# Binding a Bacteroidota cytosolic protein, residue by residue

Our target is a cytosolic protein from Bacteroidota, or possibly one domain of it.

Target sequence: MGLFSSIFGNKTKKEDKKEVQSNVNWIRLNSLKQLEAIKKLSKTETIAIFKHSTRCSISSVAIQRFERSFDEDLKELKVYYLDLLNYREISNEVGYQFQVLHQSPQLLVIKNGEAVAHASHYDITQVNLKSFLK

Starting minibinder: SEEDEGLSPEERERRRKERRKNLQYMIEDIADLLQFLAKMVKKKYKGGKRSEAMRELRSLRREADRIKANPKAPEEEHDKILDKVNKFFLRLLQ

The predicted pose of the binder on its target:
Amino acid sequence: MGLFSSIFGNKTKKEDKKEVQSNVNWIRLNSLKQLEAIKKLSKTETIAIFKHSTRCSISSVAIQRFERSFDEDLKELKVYYLDLLNYREISNEVGYQFQVLHQSPQLLVIKNGEAVAHASHYDITQVNLKSFLK
Amino acid sequence: SEEDEGLSPEERERRRKERRKNLQYMIEDIADLLQFLAKMVKKKYKGGKRSEAMRELRSLRREADRIKANPKAPEEEHDKILDKVNKFFLRLLQ
């Protein structure tokens, strides 16, 4: 488990060395090749993608609420973090391949190579992620 | 800026193009955010408070549209509109 800040923005320096813990199994989405891996993994497990903009207060509130919603039942859910400031080309390809109109912030739930749910802004916390785990 | 110090002219130009592209993506996202904020305003406020908030949103939308329509808009204008939208959202949360 790496440093939380290095996962979410390639921030390699912190003024505070205290490690931030998250209940979410975050994985950086920073290459187009990972999309093929996500589609393959999604054949045997549910995968989520979270599009986030670090300069956007709506995104900051949405991700905090999203993390607060995680409990033990969701601990194994892989959530790919997509930094929209640095990886907009990947976000565009996600929208194309999964046929979901881009919004920010946005959550996609992927099963069997397809987006089976998506939500944006405050609707993100209304998604019943547990319902997709089986 | 000081972060561009030591870069070749070609590298500086590439960075400027990347920053401009990212700003354009950001201004496109702002239009979507303003639509979402209008829904929040209509749910949260009634009467005069709603009218005042909607007037502010229309003003933000006009500013965003002007910036979006000008490919030479200063980068500073993009930063200012994003800051205004962020502050508006945070006031709605109070």

Every structure and binding outcome we discuss is computed, and none is measured.

## Around target Y122

We begin with F36H, in the binder's helix 1. With the starting sequence as reference, predicted affinity for the target increases.

The original phenylalanine rests against target I58, H121 and Y122. Histidine gives up I58, stays against the other two, and adds a hydrogen bond to the backbone of Y122. Elsewhere, binder D29 settles against target S104 and binder M40 against Y122, while binder K21 loses its salt bridge to target E89 and binder L33 leaves target C56. A plausible reading is that this spot suits a ring that can both fill space and pair with a backbone polar group. We carry F36H forward in the parent sequence, our name for the best design so far.

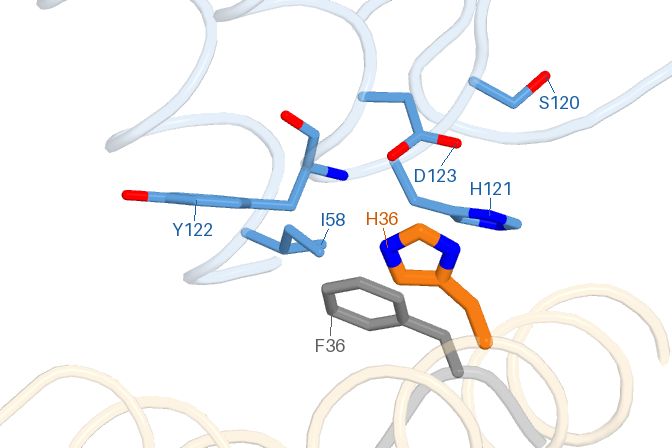
F36H beside target I58, H121 and Y122, with the old side chain in gray, the new one in orange and target residues in blue. Here and below, any dashes link polar atoms that lie close in one sampled model; the text follows the consensus of the predictions, so the two can differ.

Here is the binder carrying F89M, in helix 3, which is predicted to underperform the parent sequence by a wide margin.

Binder F89 lies against target S57, I58, V61 and Y122, a largely nonpolar patch. With methionine, the model cannot place the binder with confidence, so we have no new contacts to read. Methionine is hydrophobic too, but it is flexible and lacks a broad, flat face, which suggests that shape matters here. We keep F89.

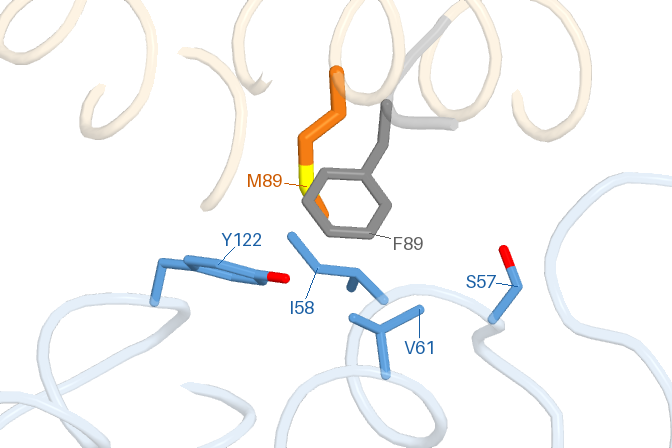
F89M with target S57, I58, V61 and Y122.

## Helix 1 and target R88

As a variant of the parent sequence, the candidate with Y25F and E28I is a weaker predicted binder.

Binder Y25 leans on target R88 and hydrogen-bonds to target N92. Phenylalanine still leans on R88, and its backbone makes a hydrogen bond to that residue, but the link to N92 goes with the hydroxyl. Binder E28 only grazes R88, and isoleucine finds no lasting contact. Both replacements remove polar groups near a polar surface, though this candidate cannot tell us how the cost divides. Neither is kept.

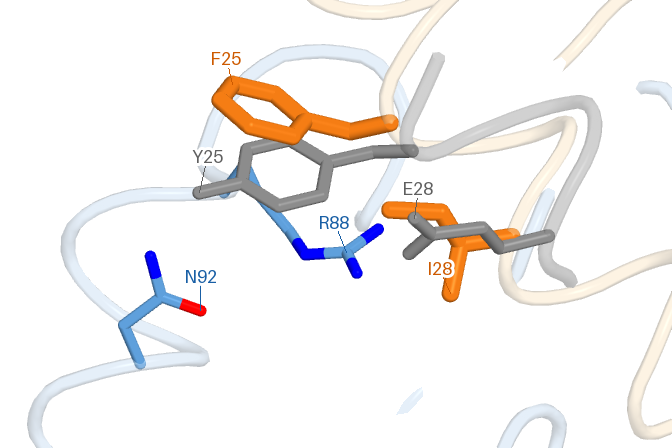
The Y25F and E28I candidate near target R88 and N92.

For this binder, D29G severely hinders predicted binding.

Look at what the binder's aspartate does: it forms a salt bridge with target R88, hydrogen-bonds to H102 and sits against S104. Glycine has no side chain for any of this, and it also tends to destabilize helices. Either effect could explain why no reliable bound arrangement emerges. D29 stays.

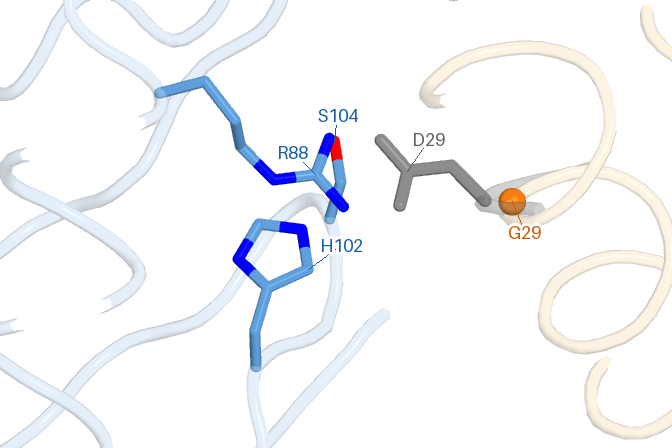
D29G, laid onto the parent's pose, with target R88, H102 and S104.

## Along helix 3

Following E77L, modelled affinity drops sharply relative to the parent sequence.

Neither glutamate nor leucine at binder position 77 makes a steady contact with the target. Yet the binder shifts, and its H36 loses the hydrogen bond to the backbone of target Y122. Local contacts don't explain this, but it cautions us against assuming that a residue outside the interface is free to change. We retain E77.

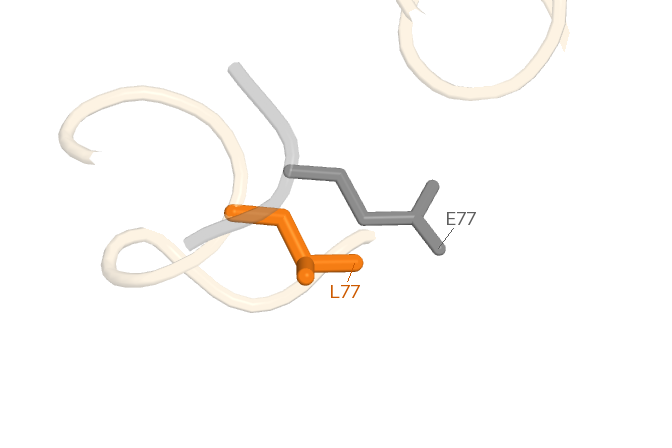
E77L, with no target residue close enough to be drawn.

Next comes the binder carrying L90D, which falls far short of the parent sequence in predicted binding.

In the parent, binder L90 touches target F8 and S57. With aspartate, the placement of the binder becomes uncertain. We can infer that a short, charged side chain is a poor substitute for this nonpolar contact, since covering a carboxylate costs it favorable interactions with water. L90 remains.

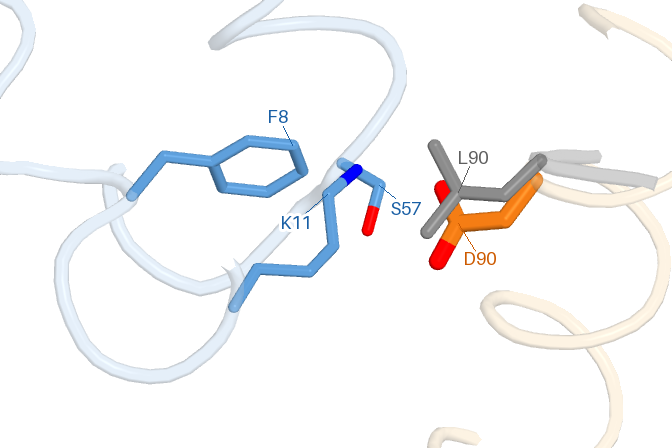
L90D, laid onto the parent's pose, with target F8, K11 and S57.

## Aromatic side chains facing R88 and I58

Taken alone, Y25F makes a weaker binder than the parent sequence, according to the prediction.

The binder's ring still lies against target R88, but the hydrogen bond to target N92 is gone. This candidate isolates one half of the earlier pair: removing the hydroxyl is enough to produce a loss, without E28I. Tyrosine seems to earn its place by offering a ring to the arginine and a polar tip to the asparagine, so we keep it.

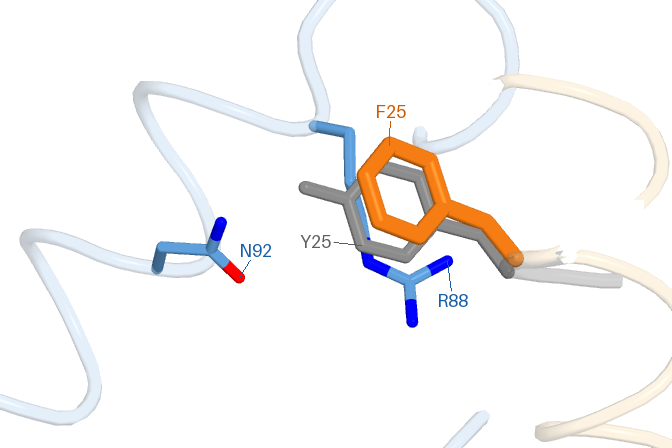
Y25F with target R88 and N92.

Back in helix 3, F89W greatly hinders binding in the model.

Tryptophan preserves aromatic character, yet the parent's contacts with target S57, I58, V61 and Y122 give way to a complex that cannot be confidently modelled. The larger double ring may not fit. Together with methionine, it suggests that the site selects for phenylalanine's particular size and shape. The parent is unchanged.

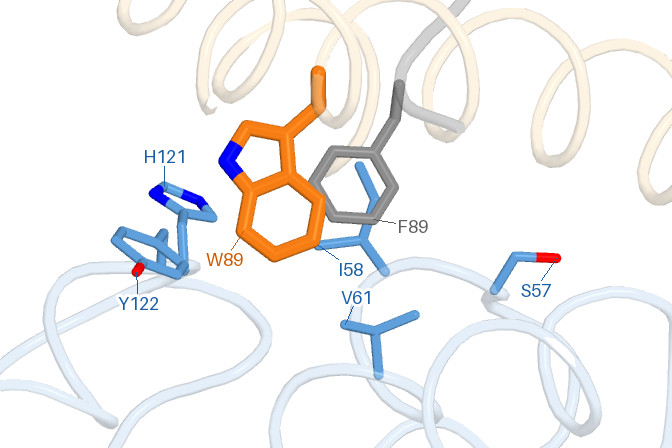
F89W among target S57, I58, V61, H121 and Y122.

With F89E, expected affinity decreases steeply from that of the parent sequence.

Again we get no dependable arrangement. Glutamate removes the binder's ring and would bring a negative charge up to target I58 and V61, which cannot compensate it. A flexible chain, a larger ring and an acid all fare badly, consistent with a closely fitted hydrophobic site. F89 stays.

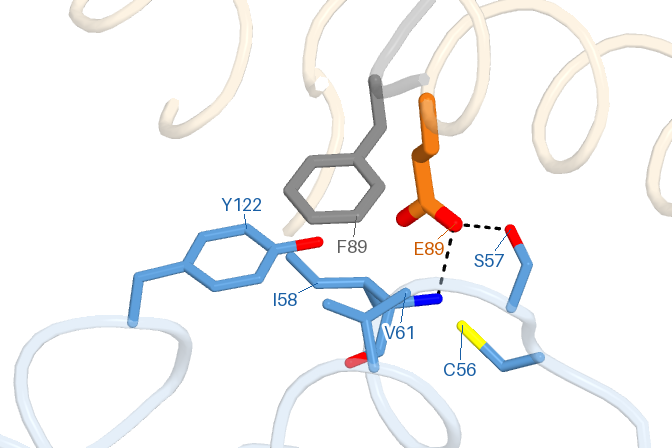
F89E with target C56, S57, I58, V61 and Y122.

## Helix 1, from target R55 to H121

Now consider the binder carrying M26E, which outperforms the parent sequence in predicted binding.

The binder's methionine only brushes target R55. Glutamate lies against that arginine and forms a salt bridge with it. It has the reach to meet the guanidinium group and the opposite charge, so the likely explanation is that a marginal contact becomes a specific one. Notice that an acid suits this spot, beside an arginine, after faring so poorly at position 89. M26E joins F36H in the parent sequence.

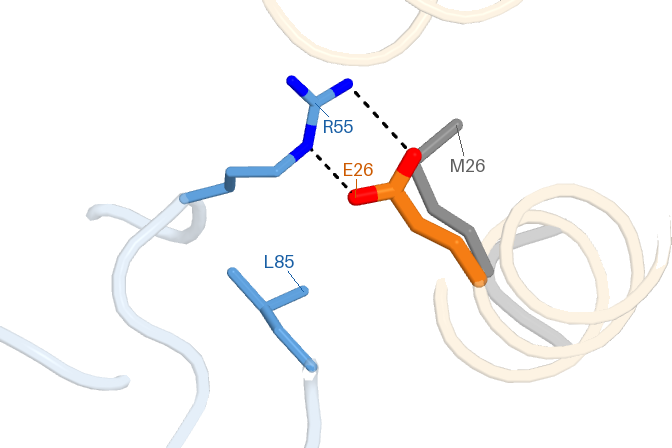
M26E near target R55 and L85.

Built on that new parent, the candidate with L33I and Q35K is a stronger predicted binder.

Binder L33 contacts target I58 and H121, whereas isoleucine contacts only I58. Position 35 has no steady partner on the target, as either glutamine or lysine. Over in helix 3, binder N86 gains hydrogen bonds to target S57, including one from its own backbone. Perhaps the binder seats a little differently, but we cannot assign the gain to either replacement. Both go forward.

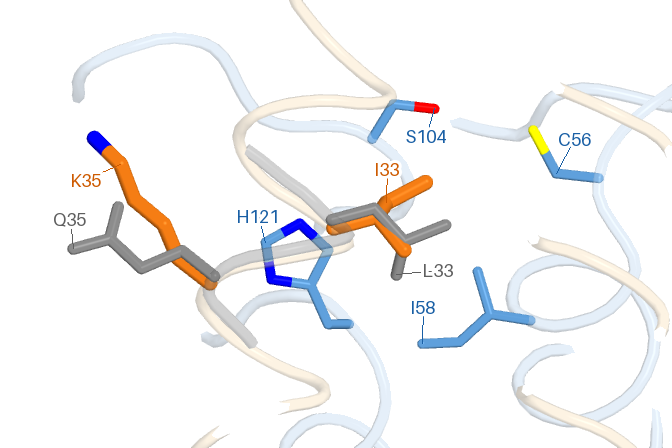
The L33I and Q35K candidate with target C56, I58, S104 and H121.

For this binder, D29T is a major hindrance to computed binding.

Threonine can form hydrogen bonds, but it lacks the charge that lets binder D29 pair with target R88 while also engaging H102 and S104. As with glycine, the model finds no trustworthy placement. The two results point to the carboxylate as the important feature, although both substitutes are also poor helix formers. We keep D29.

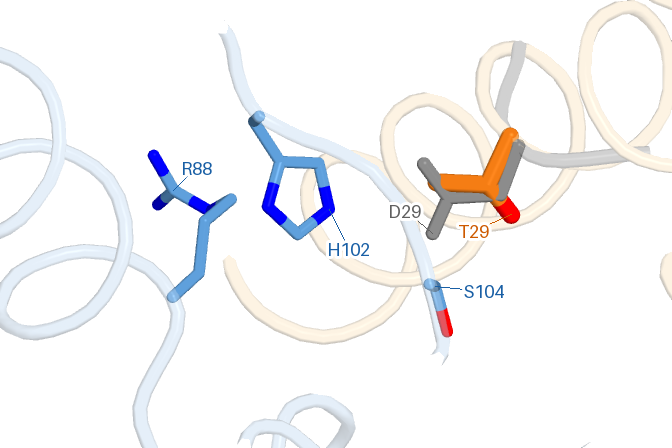
D29T with target R88, H102 and S104.

Predicted affinity following E26F falls far below that of the parent sequence.

The binder's salt bridge to target R55 disappears, and the binder adopts a different pose, in which the phenylalanine only skims target Q103 and H121. Lost charge is probably not the whole story, because the original pose accommodates uncharged methionine here. The bulky, rigid ring may itself be hard to fit. E26 is retained.

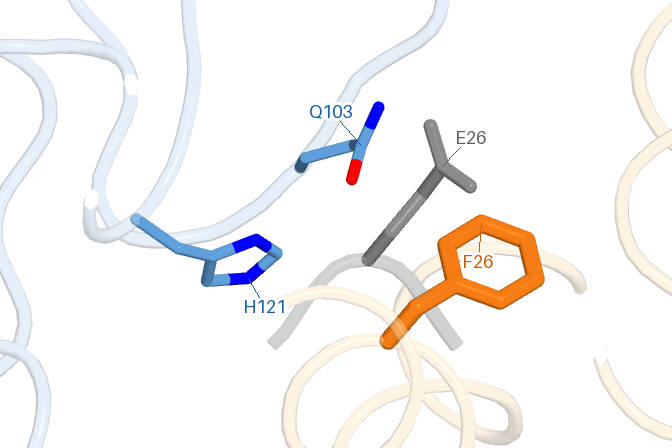
E26F with target Q103 and H121, the old binder laid onto the new pose.

## Contacts with target S57 and Y122

Here we have the binder carrying H36N and L90Y, which is expected to underperform the parent sequence badly.

Asparagine at binder position 36 still touches target H121, but loses both the contact with Y122 and the hydrogen bond to its backbone. Tyrosine at position 90 touches target S57, as leucine does. The visible losses are at position 36, where a small amide may be unable to stand in for a ring, but the larger residue at 90 could contribute too. We take neither.

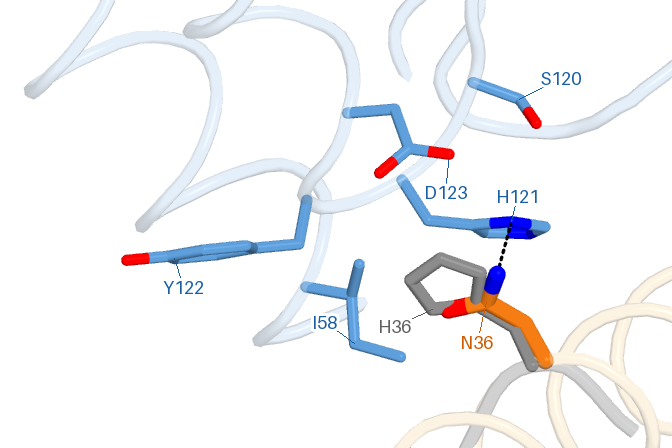
H36N with target I58, H121, Y122 and D123.

As a variant of the parent sequence, N86Q is a much weaker binder in the prediction.

Binder N86 nestles against target C56 and S57, hydrogen-bonds to the backbones of R55 and S57, and makes further hydrogen bonds with S57. Glutamine offers the same amide, one methylene farther out, and the binder can no longer be placed reliably. Hydrogen bonds are sensitive to distance and angle, so the extra length probably puts the amide out of register. N86 stays.

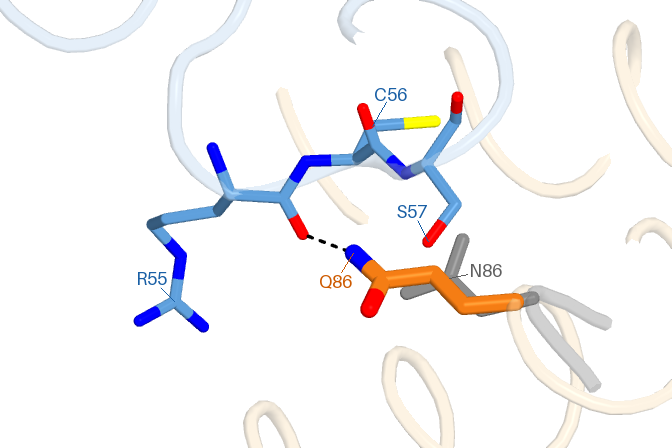
N86Q with target R55, C56 and S57.

Together, E26N and L93S strongly hinder predicted binding.

In the parent, binder E26 pairs with target R55, and binder L93 covers target V61 and Y122. Asparagine removes the charge from one site, while serine removes most of the nonpolar surface from the other. No convincing complex results, and we cannot say which loss matters more. Both are set aside.

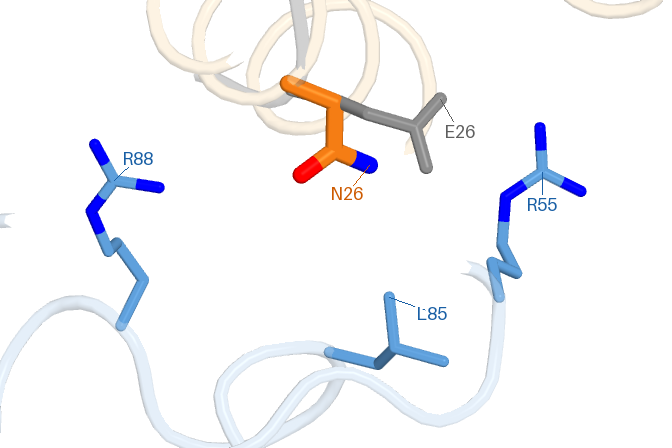
E26N, laid onto the parent's pose, with target R55, L85 and R88.

With H36R and M40R, computed affinity decreases greatly against the parent sequence.

Arginine at binder position 36 keeps target H121 and gains a salt bridge to D123, but gives up Y122 and its backbone hydrogen bond. Arginine at 40 touches Y122, as methionine does. In helix 3, binder N86 loses its recently gained hydrogen bonds to target S57, and binder L93 leaves Y122. The new salt bridge apparently cannot pay for these losses, though the two replacements are not tested separately. The parent stands.

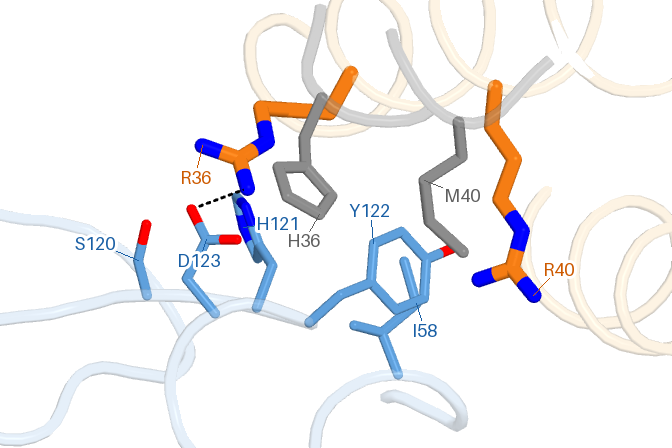
H36R and M40R with target I58, H121, Y122 and D123.

## The whole interface

The best design carries M26E, L33I, Q35K and F36H. Its predicted binding is far better than that of the starting sequence, and its interface is modelled with confidence.

Final sequence: SEEDEGLSPEERERRRKERRKNLQYEIEDIADILKHLAKMVKKKYKGGKRSEAMRELRSLRREADRIKANPKAPEEEHDKILDKVNKFFLRLLQ

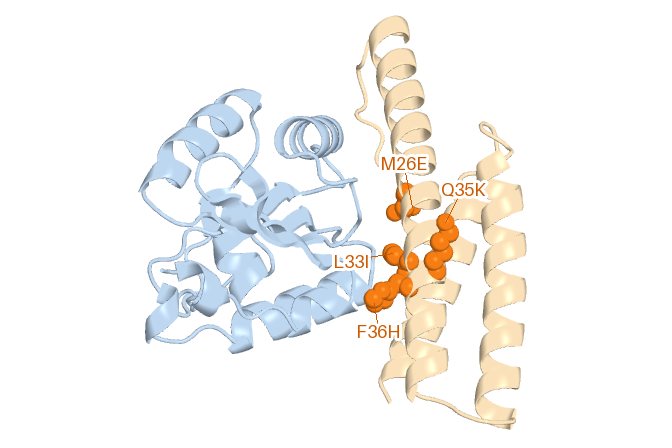
The final complex, with the target in pale blue, the binder in pale orange and the side chains that differ from the start as orange spheres.

So what does this target want? At its arginines, the predictions favor acids: binder D29 for target R88, and binder E26 for target R55, which also pairs with binder D79 and touches binder L82. They favor tyrosine at binder position 25, reaching target N92, and histidine at 36, reaching the backbone of target Y122. Binder K21 again pairs with target E89 in the final model, although binder E18 brings a like charge close by.

On helix 3, they favor asparagine at 86, with the right length for the target backbone at R55 and S57, and phenylalanine at 89, fitted against target S57, I58, V61 and Y122. Nonpolar binder residues I33, M40, L90 and L93 complete that patch, though their individual contributions are less certain.

The predictions argue against acids at binder positions 89 and 90, a bulky ring at 26, leucine at 77 and loss of the charge at 29. They also disfavor substitutes that merely look conservative: losing a hydroxyl at 25, lengthening the amide at 86 and enlarging the ring at 89 each weaken modelled binding.